Side-chain substitutions in a minibinder against pyroglutamyl-peptidase I

The target is pyroglutamyl-peptidase I from Candidatus Fermentithermobacillaceae: MEEKLLLTGFEPFGGDKINPSGEVAKSLDGAEIGGYQVVSRVLPVEWGTARDLMERFIDEVDPLIILSLGLSAGRAEISVEKVAINYTGKGKDNRGNVSERNYIIENGPAAYFATIPAEEVVEELNKKGIPARLSLTAGAYLCNYVFYSACHHVNSRGKRALVGFIHVPALPEMVAGKGQSVPSMHVDLIRNAVISALETGIRSLTNCG

The starting design is a 67-residue helical minibinder: SQDEAYERLLEEMDDADGNIEEAIAILEEAMDKGMSPERILVLALVFNAQNDDEFFSDEELLELIEQ

Backbone model:
Amino acid sequence: MEEKLLLTGFEPFGGDKINPSGEVAKSLDGAEIGGYQVVSRVLPVEWGTARDLMERFIDEVDPLIILSLGLSAGRAEISVEKVAINYTGKGKDNRGNVSERNYIIENGPAAYFATIPAEEVVEELNKKGIPARLSLTAGAYLCNYVFYSACHHVNSRGKRALVGFIHVPALPEMVAGKGQSVPSMHVDLIRNAVISALETGIRSLTNCG
Amino acid sequence: SQDEAYERLLEEMDDADGNIEEAIAILEEAMDKGMSPERILVLALVFNAQNDDEFFSDEELLELIEQ
Repeated sequence: MEEKLLLTGFEPFGGDKINPSGEVAKSLDGAEIGGYQVVSRVLPVEWGTARDLMERFIDEVDPLIILSLGLSAGRAEISVEKVAINYTGKGKDNRGNVSERNYIIENGPAAYFATIPAEEVVEELNKKGIPARLSLTAGAYLCNYVFYSACHHVNSRGKRALVGFIHVPALPEMVAGKGQSVPSMHVDLIRNAVISALETGIRSLTNCG
Repeated sequence: SQDEAYERLLEEMDDADGNIEEAIAILEEAMDKGMSPERILVLALVFNAQNDDEFFSDEELLELIEQ
């Protein structure tokens, strides 16, 4: 059995031509980190479909760590998410659809906490000079939706994978020339942050097992 | 039941649409009914998501999940 890590990002949304979460995830596909192979997937910004694909990717890859990435435009730091909530807001997805209900899993737990060591990930990033903060909300859109769905799938199926979510800033090319001061982070720094998060997660696996 | 009360409060918070007076009343009822810290946290996070600001601070939210 090959030991694998599942890394996901999102397709572009909101008129953007790129999404750094998808670009970074793709750039790490096939990489070996700490003896584990990274398997990357890009998720659609679509209610229903994103959950179905996430569940399918988890089952097919059978990873020891699931790390999902999303864009959080306007933030200057890497945001390591602590909590996924069983709630969907009223935002339209890339097909123009609104979620049919305000919950993700009917009668599911109200929240899941990340099982990747989120606080240690933040600490290690800051030690490396990569600005990072712990975040208590992944929002109420597709990022939280996928985060909660992954946590629930792992828990309900009795899997032992660690689950985490990281919001990344916009890329400089996404904000250049927009006439407003919008923070950005170079793609290389974002990629290094993701590698560091995966390394920290791997250490957590070896310490538990 | 507490499950039915929570589902009602969550729906009320979803419908509050950023109304702070309704949000406070919902949270007070959740606390009065002895709902779990996770449920109270989720209600607060739903309200934060509706306002595009952090009405409930990270410190307040951390206190809820750490007791």

The site combines strands and loops. Binder helix 3 lies across the target's strand residues Val83, Ile85 and Phe113 and loop residues Tyr87 and Ala110. Helix 4 covers Leu136 and Phe113, while helix 1 reaches Tyr87, Asn102 and Ala110. Throughout, residues numbered up to 67 belong to the binder, and higher numbers to the target.

All structures and binding effects described here are computed, and none is measured experimentally. Each mutant is made from, and compared with, the best design so far, called the reference.

1. L45I gives a large predicted gain and becomes the reference. Leu45, in helix 3, rests on Ile85, whereas isoleucine also reaches Val83 and Thr137, suggesting that its β-branched shape fits this surface better. Elsewhere, Asn48 gains a hydrogen bond to Thr137, Leu10 meets Tyr87 and Asp15 pairs with Lys90, although Asp14 loses its bond to Asn102.

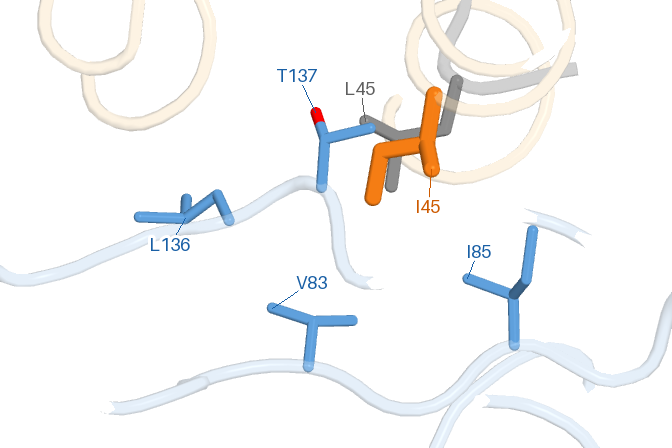
L45I beside Val83, Ile85, Leu136 and Thr137, with the old side chain gray, the new one orange and target residues blue. Dashes in these pictures mark polar contacts in a single prediction; the text goes by what most predictions agree on, which may be fewer bonds.

2. E38M/V42I is predicted to bind much more weakly. In helix 3, Met38 reaches Phe113 where glutamate only grazed Ala110 and Ala111, and Ile42 adds Ala111 to valine's contacts with Ile85 and Ala110. However, helix 1 loses its salt bridges to Lys90 and the Leu10 contact with Tyr87, which may outweigh the added packing.

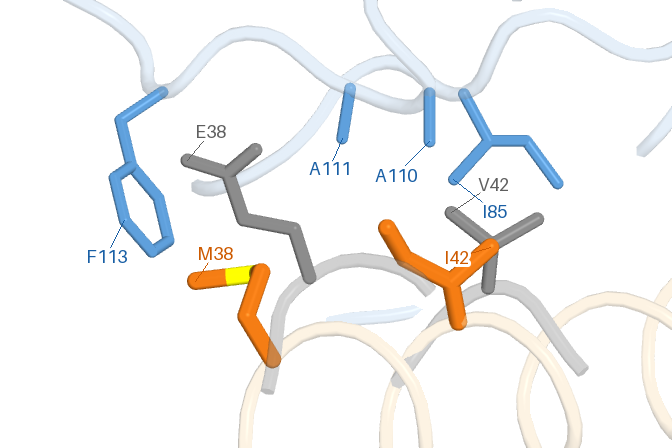
E38M/V42I with target Ile85, Ala110, Ala111 and Phe113.

3. A5T/L41F brings a large predicted loss. Position 5 in helix 1 makes no lasting contact with either side chain. In helix 3, Phe41 meets Val83 in place of leucine's partner Phe113. The bulky ring may disturb its neighbours, since Ile45 leaves Val83 and Asn48 leaves Thr137.

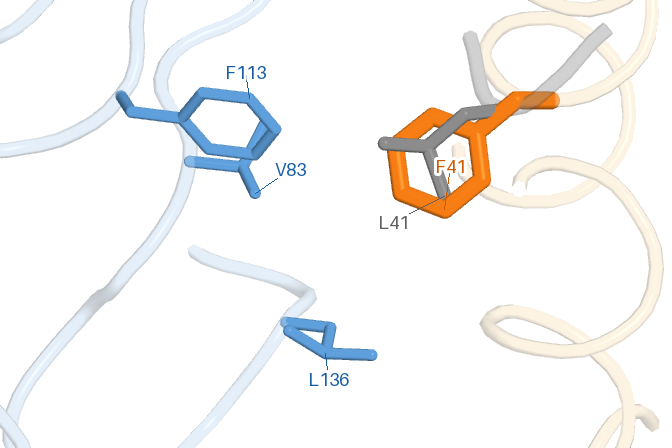
L41F with target Val83, Phe113 and Leu136.

4. For V46S/L62K, the predicted loss is also large. Position 46 in helix 3 still touches Tyr87, and position 62 in helix 4 still touches Leu136, but polar side chains probably cover these hydrophobic surfaces poorly. Asn48 loses Thr137, and new contacts, including a Glu54 salt bridge to Arg75, do not compensate.

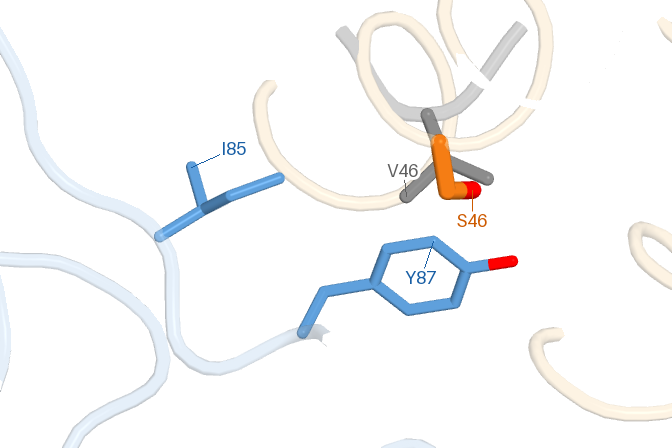
V46S with target Ile85 and Tyr87.

5. I45Q is predicted to bind more weakly. Glutamine keeps Ile85 and hydrogen-bonds to the Leu136 backbone, but gives up Val83 and Thr137, and the Asn48 bond to Thr137 disappears. The new polar bond appears a poor exchange for isoleucine's packing.

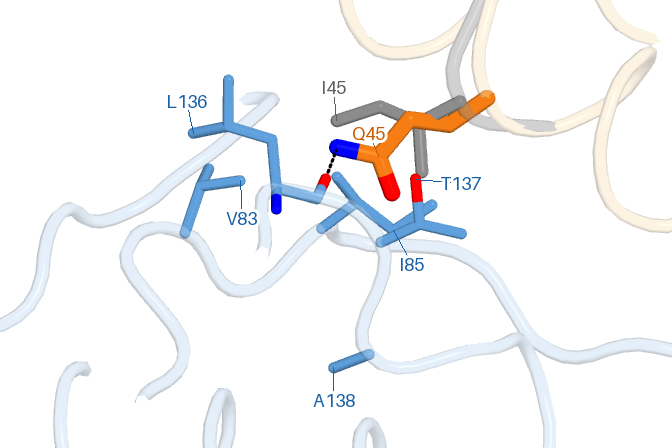
I45Q with target Val83, Ile85, Leu136 and Thr137.

6. E7D/E38V yields a predicted gain, and both substitutions are carried forward. Position 7 in helix 1 has no stable contact before or after, while Val38 settles against Phe113 in place of a marginally engaged glutamate. A compact nonpolar residue may help, but contact alone is an insufficient explanation, since Met38 also reaches Phe113 in mutant 2.

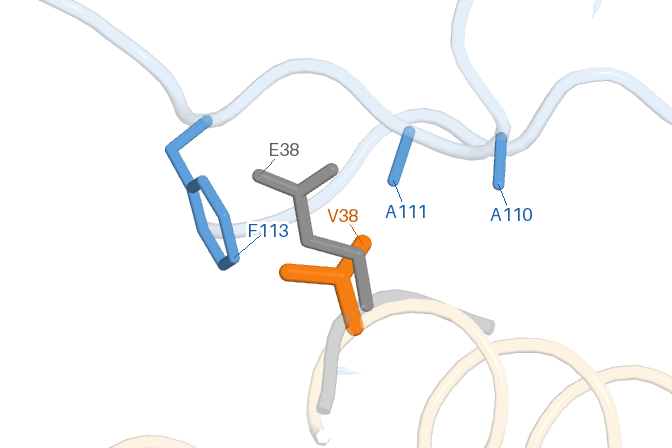
E38V with target Ala110, Ala111 and Phe113.

7. D14A/Q50E is predicted to bind more tightly and becomes the reference. In helix 1, Ala14 stays against Tyr87 but lacks aspartate's hydrogen bond to it and salt bridge to Lys90. In helix 3, Glu50 lies against Tyr87 and hydrogen-bonds to it, where glutamine hardly made contact. The tyrosine may be better served from helix 3, though neither substitution is tested alone.

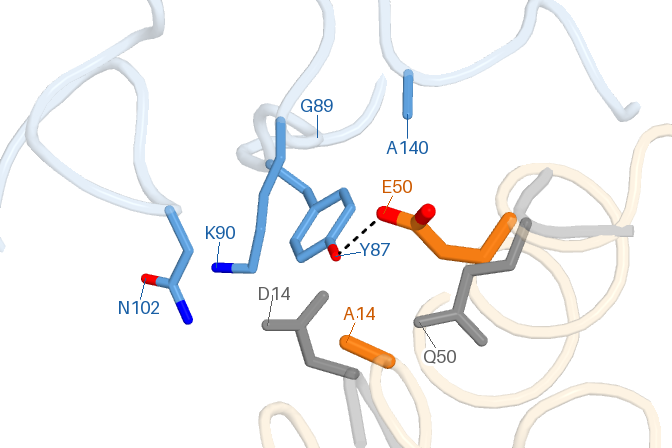
D14A/Q50E with target Tyr87, Lys90 and Asn102.

8. A5I/E22K/V46I/D58A produces a predicted gain, and all four substitutions enter the reference. Positions 5 and 22, in helices 1 and 2, remain off the interface. Ile46 keeps valine's contact with Tyr87, while Ala58 in helix 4 gives up aspartate's salt bridge to Arg133 and hydrogen bond to the Leu136 backbone. Asp7 now bonds to Tyr103, and Leu10 reaches Asn102 and Tyr103. The gain cannot be assigned to any one substitution.

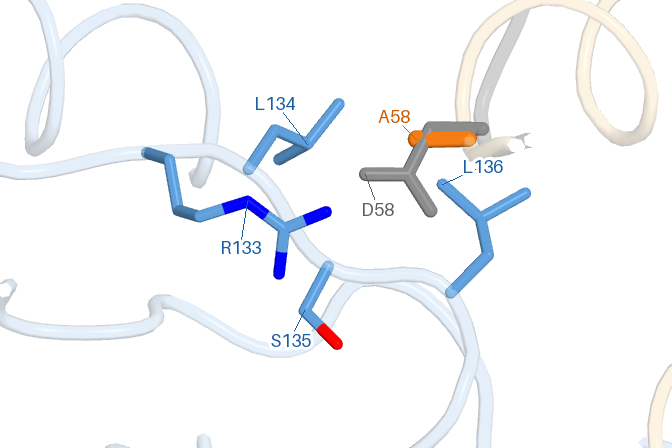
D58A with target Arg133, Leu134, Ser135 and Leu136.

9. Y6N/E54D is predicted to bind far more weakly. Asn6 in helix 1 loses the tyrosine's packing against Tyr103, and Asp54, in a loop, lacks glutamate's salt bridge to Arg133. Asp7 and Leu10 also shed contacts. This mutant alone cannot separate the missing ring from the shortened acid.

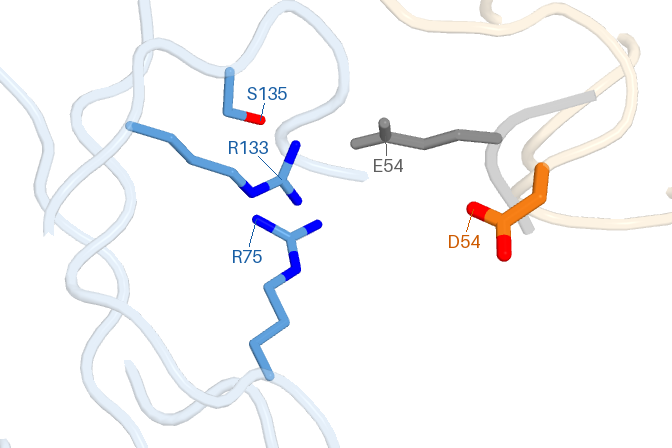
E54D with target Arg75, Arg133 and Ser135.

10. Y6N/E11V/I45M/N48S leads to a large predicted loss. Position 6 again leaves Tyr103, while position 11 in helix 1 only brushes Asn102 in either form. Met45 keeps Ile85 but trades Thr137 for Val83 and Leu136, and the shorter Ser48 in helix 3 loses the hydrogen bond to Thr137. Weakened contact with both Tyr103 and Thr137 is a plausible cause.

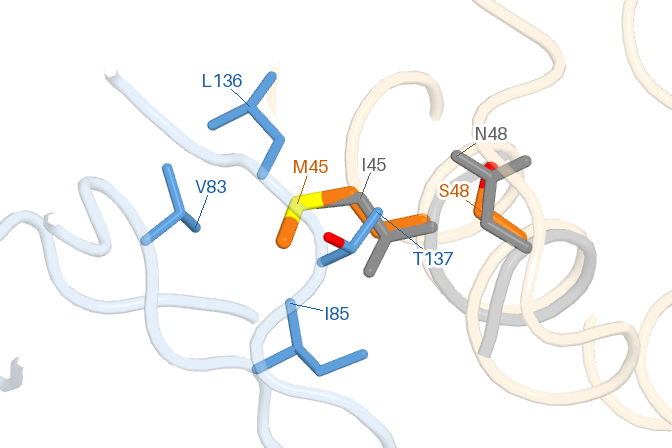
I45M/N48S with target Val83, Ile85, Leu136 and Thr137.

11. With I45A/E54W, the binder is predicted to bind much more weakly. Alanine retains Ile85 but falls short of Thr137, and Asn48 loses its bond there. Tryptophan cannot form the salt bridge to Arg133 and finds no stable partner. Lost packing and lost charge pairing may both contribute.

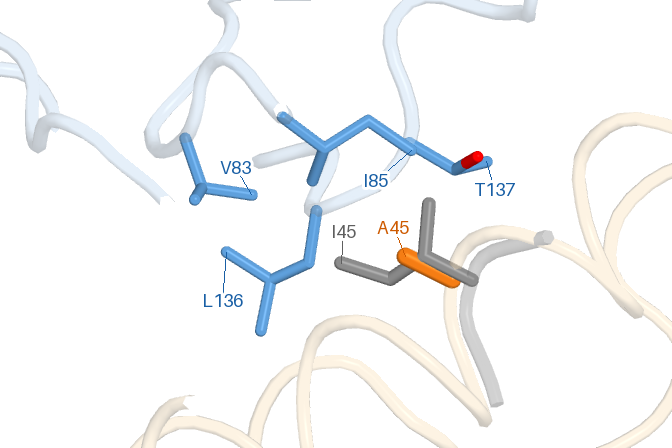
I45A with target Val83, Ile85, Leu136 and Thr137.

12. E54A/L61F shows a large predicted loss. Ala54 drops the salt bridge to Arg133, and Phe61 in helix 4 loses leucine's contact with Leu136, perhaps because the rigid ring fits poorly. The hydrogen bonds from Asp7 to Tyr103 and from Asn48 to Thr137 also disappear.

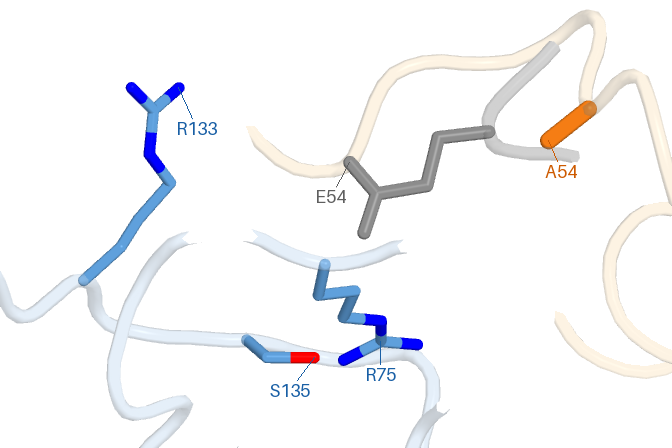
E54A with target Arg75, Arg133 and Ser135.

13. I45L/A49R is predicted to bind far more weakly. Ala49 in helix 3 sits against Gly139 and Ala140, whereas arginine hydrogen-bonds to Asn144 and the backbone of Val83, Leu136 and Gly139. Leu45 trades Thr137 for Val83 and Leu136, and Asn48 loses its bond. Because I45L reverses mutant 1, arginine's own effect is uncertain, but its new bonds do not rescue the pair.

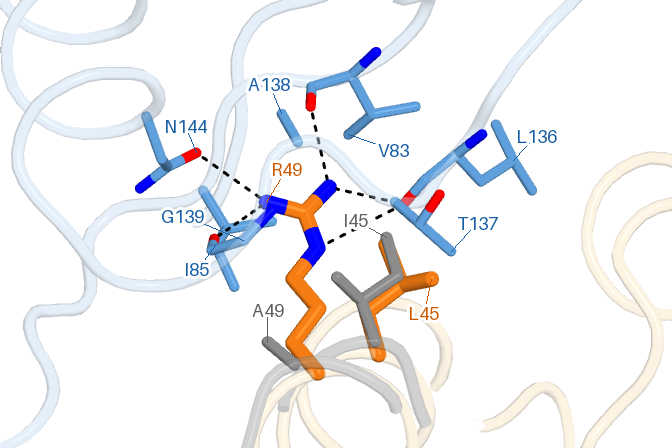
I45L/A49R with target Val83, Ile85, Leu136, Thr137, Gly139 and Asn144.

14. V38Y/L41V/I46F/E50V, all in helix 3, causes a large predicted loss. Tyr38 takes up Phe113 as Val41 releases it, Phe46 moves from Tyr87 to Ile85 and Ala110, and Val50 touches Tyr87 without a hydrogen bond. The binder shifts on the target, suggesting that the reshaped helix no longer suits its former placement.

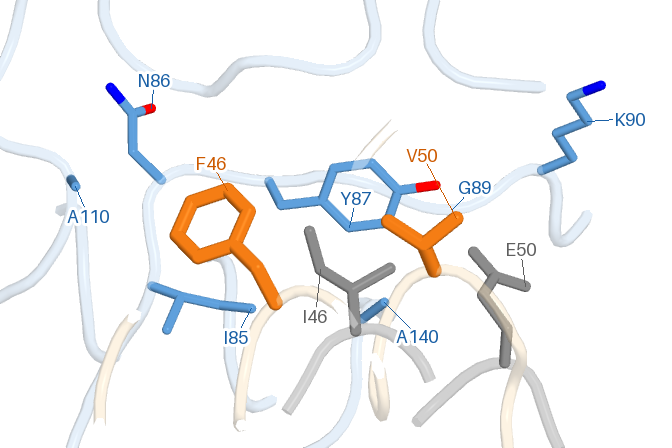
I46F/E50V with target Ile85, Tyr87 and Ala110.

15. D7V/E11Q/A58T/L61F is predicted to bind much more weakly. Gln11 gains a hydrogen bond to Asn102 and Thr58 meets Leu136, both from previously marginal positions. Against this, Val7 loses Tyr103, Phe61 again misses Leu136, and Asn48 loses its bond to Thr137. The resemblance to mutant 12 casts suspicion on L61F without isolating it.

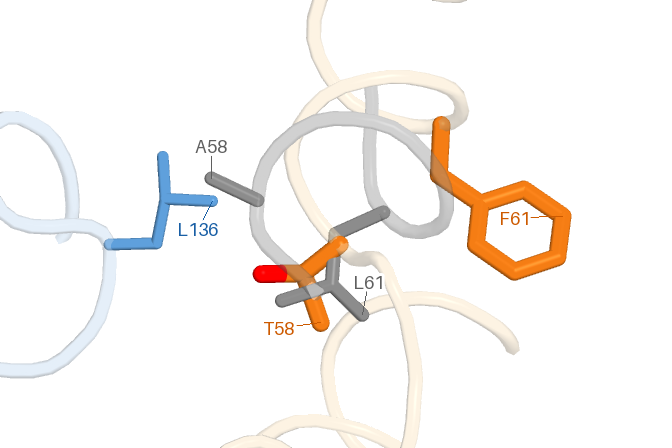
A58T/L61F with target Leu136, the old binder superimposed on the new pose.

16. E54D alone leaves predicted binding essentially unchanged, and the reference keeps Glu54. Here aspartate preserves the salt bridge to Arg133, so either acid appears adequate. The loss in mutant 9 therefore probably arises from Y6N, alone or in combination with E54D.

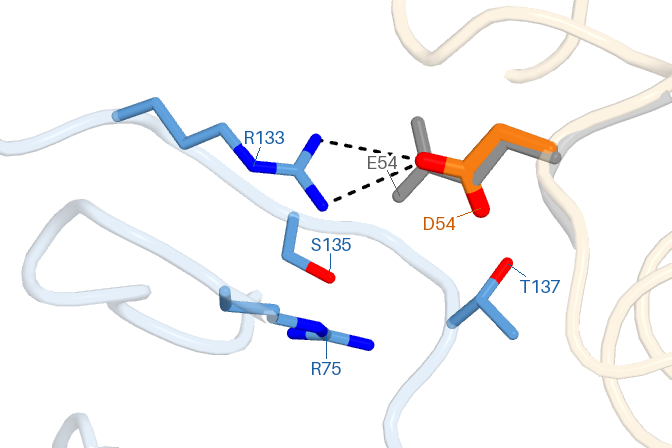
E54D with target Arg75, Arg133, Ser135 and Thr137.

17. L10G makes little predicted difference and is not adopted. Glycine gives up leucine's contacts with Tyr87, Asn102 and Tyr103, while Asp7 loses its bond to Tyr103 and Ala14 leaves Tyr87. The contacts do not explain this tolerance, which suggests that these helix 1 interactions contribute little.

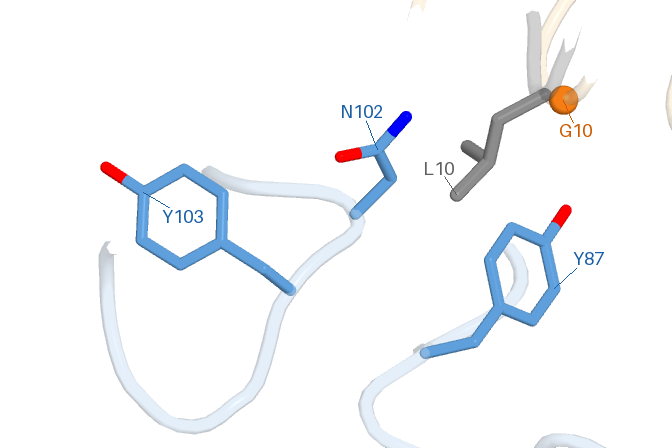
L10G with target Tyr87, Asn102 and Tyr103.

The best design overall is mutant 8, which carries A5I/E7D/D14A/E22K/E38V/L45I/V46I/Q50E/D58A. It is predicted to bind far more tightly than the starting design, through a confidently modelled interface.

Its sequence is: SQDEIYDRLLEEMADADGNIEKAIAILEEAMDKGMSPVRILVLAIIFNAENDDEFFSAEELLELIEQ

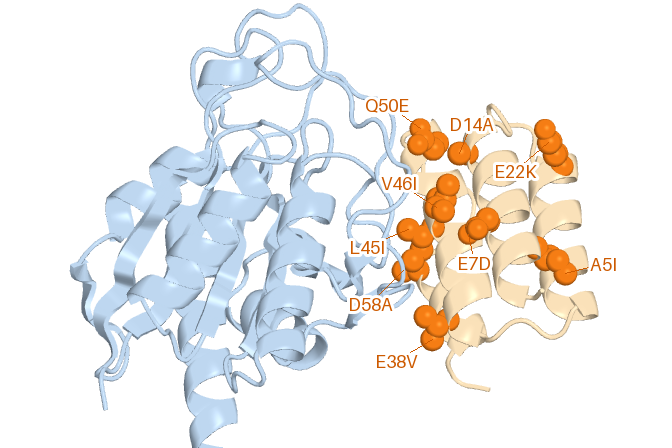
The final complex, with the target pale blue, the binder pale orange and side chains that differ from the start as orange spheres.

The predictions favor an aliphatic face on helix 3, with Leu41 on the target's Phe113, Val42 and Ile45 on Ile85, and Ile46 on Tyr87. The clearest preference is for isoleucine at position 45, which also reaches Thr137 and outperforms leucine and glutamine in single substitutions. Helix 4 extends this surface, with Leu61 and Leu62 on Leu136 and Ile65 on Phe113.

Around this core, the favored design has an amide at position 48 bonded to Thr137, an acid at 50 bonded to Tyr87, an acid at 54 paired with Arg133 and an aromatic ring at 6 against Tyr103. The side chain at 10 appears dispensable. On the less direct evidence of combined substitutions, the predictions argue against aromatic rings at 41, 46 or 61, polar residues at 46 or 62, and new contacts gained at the expense of those with Thr137.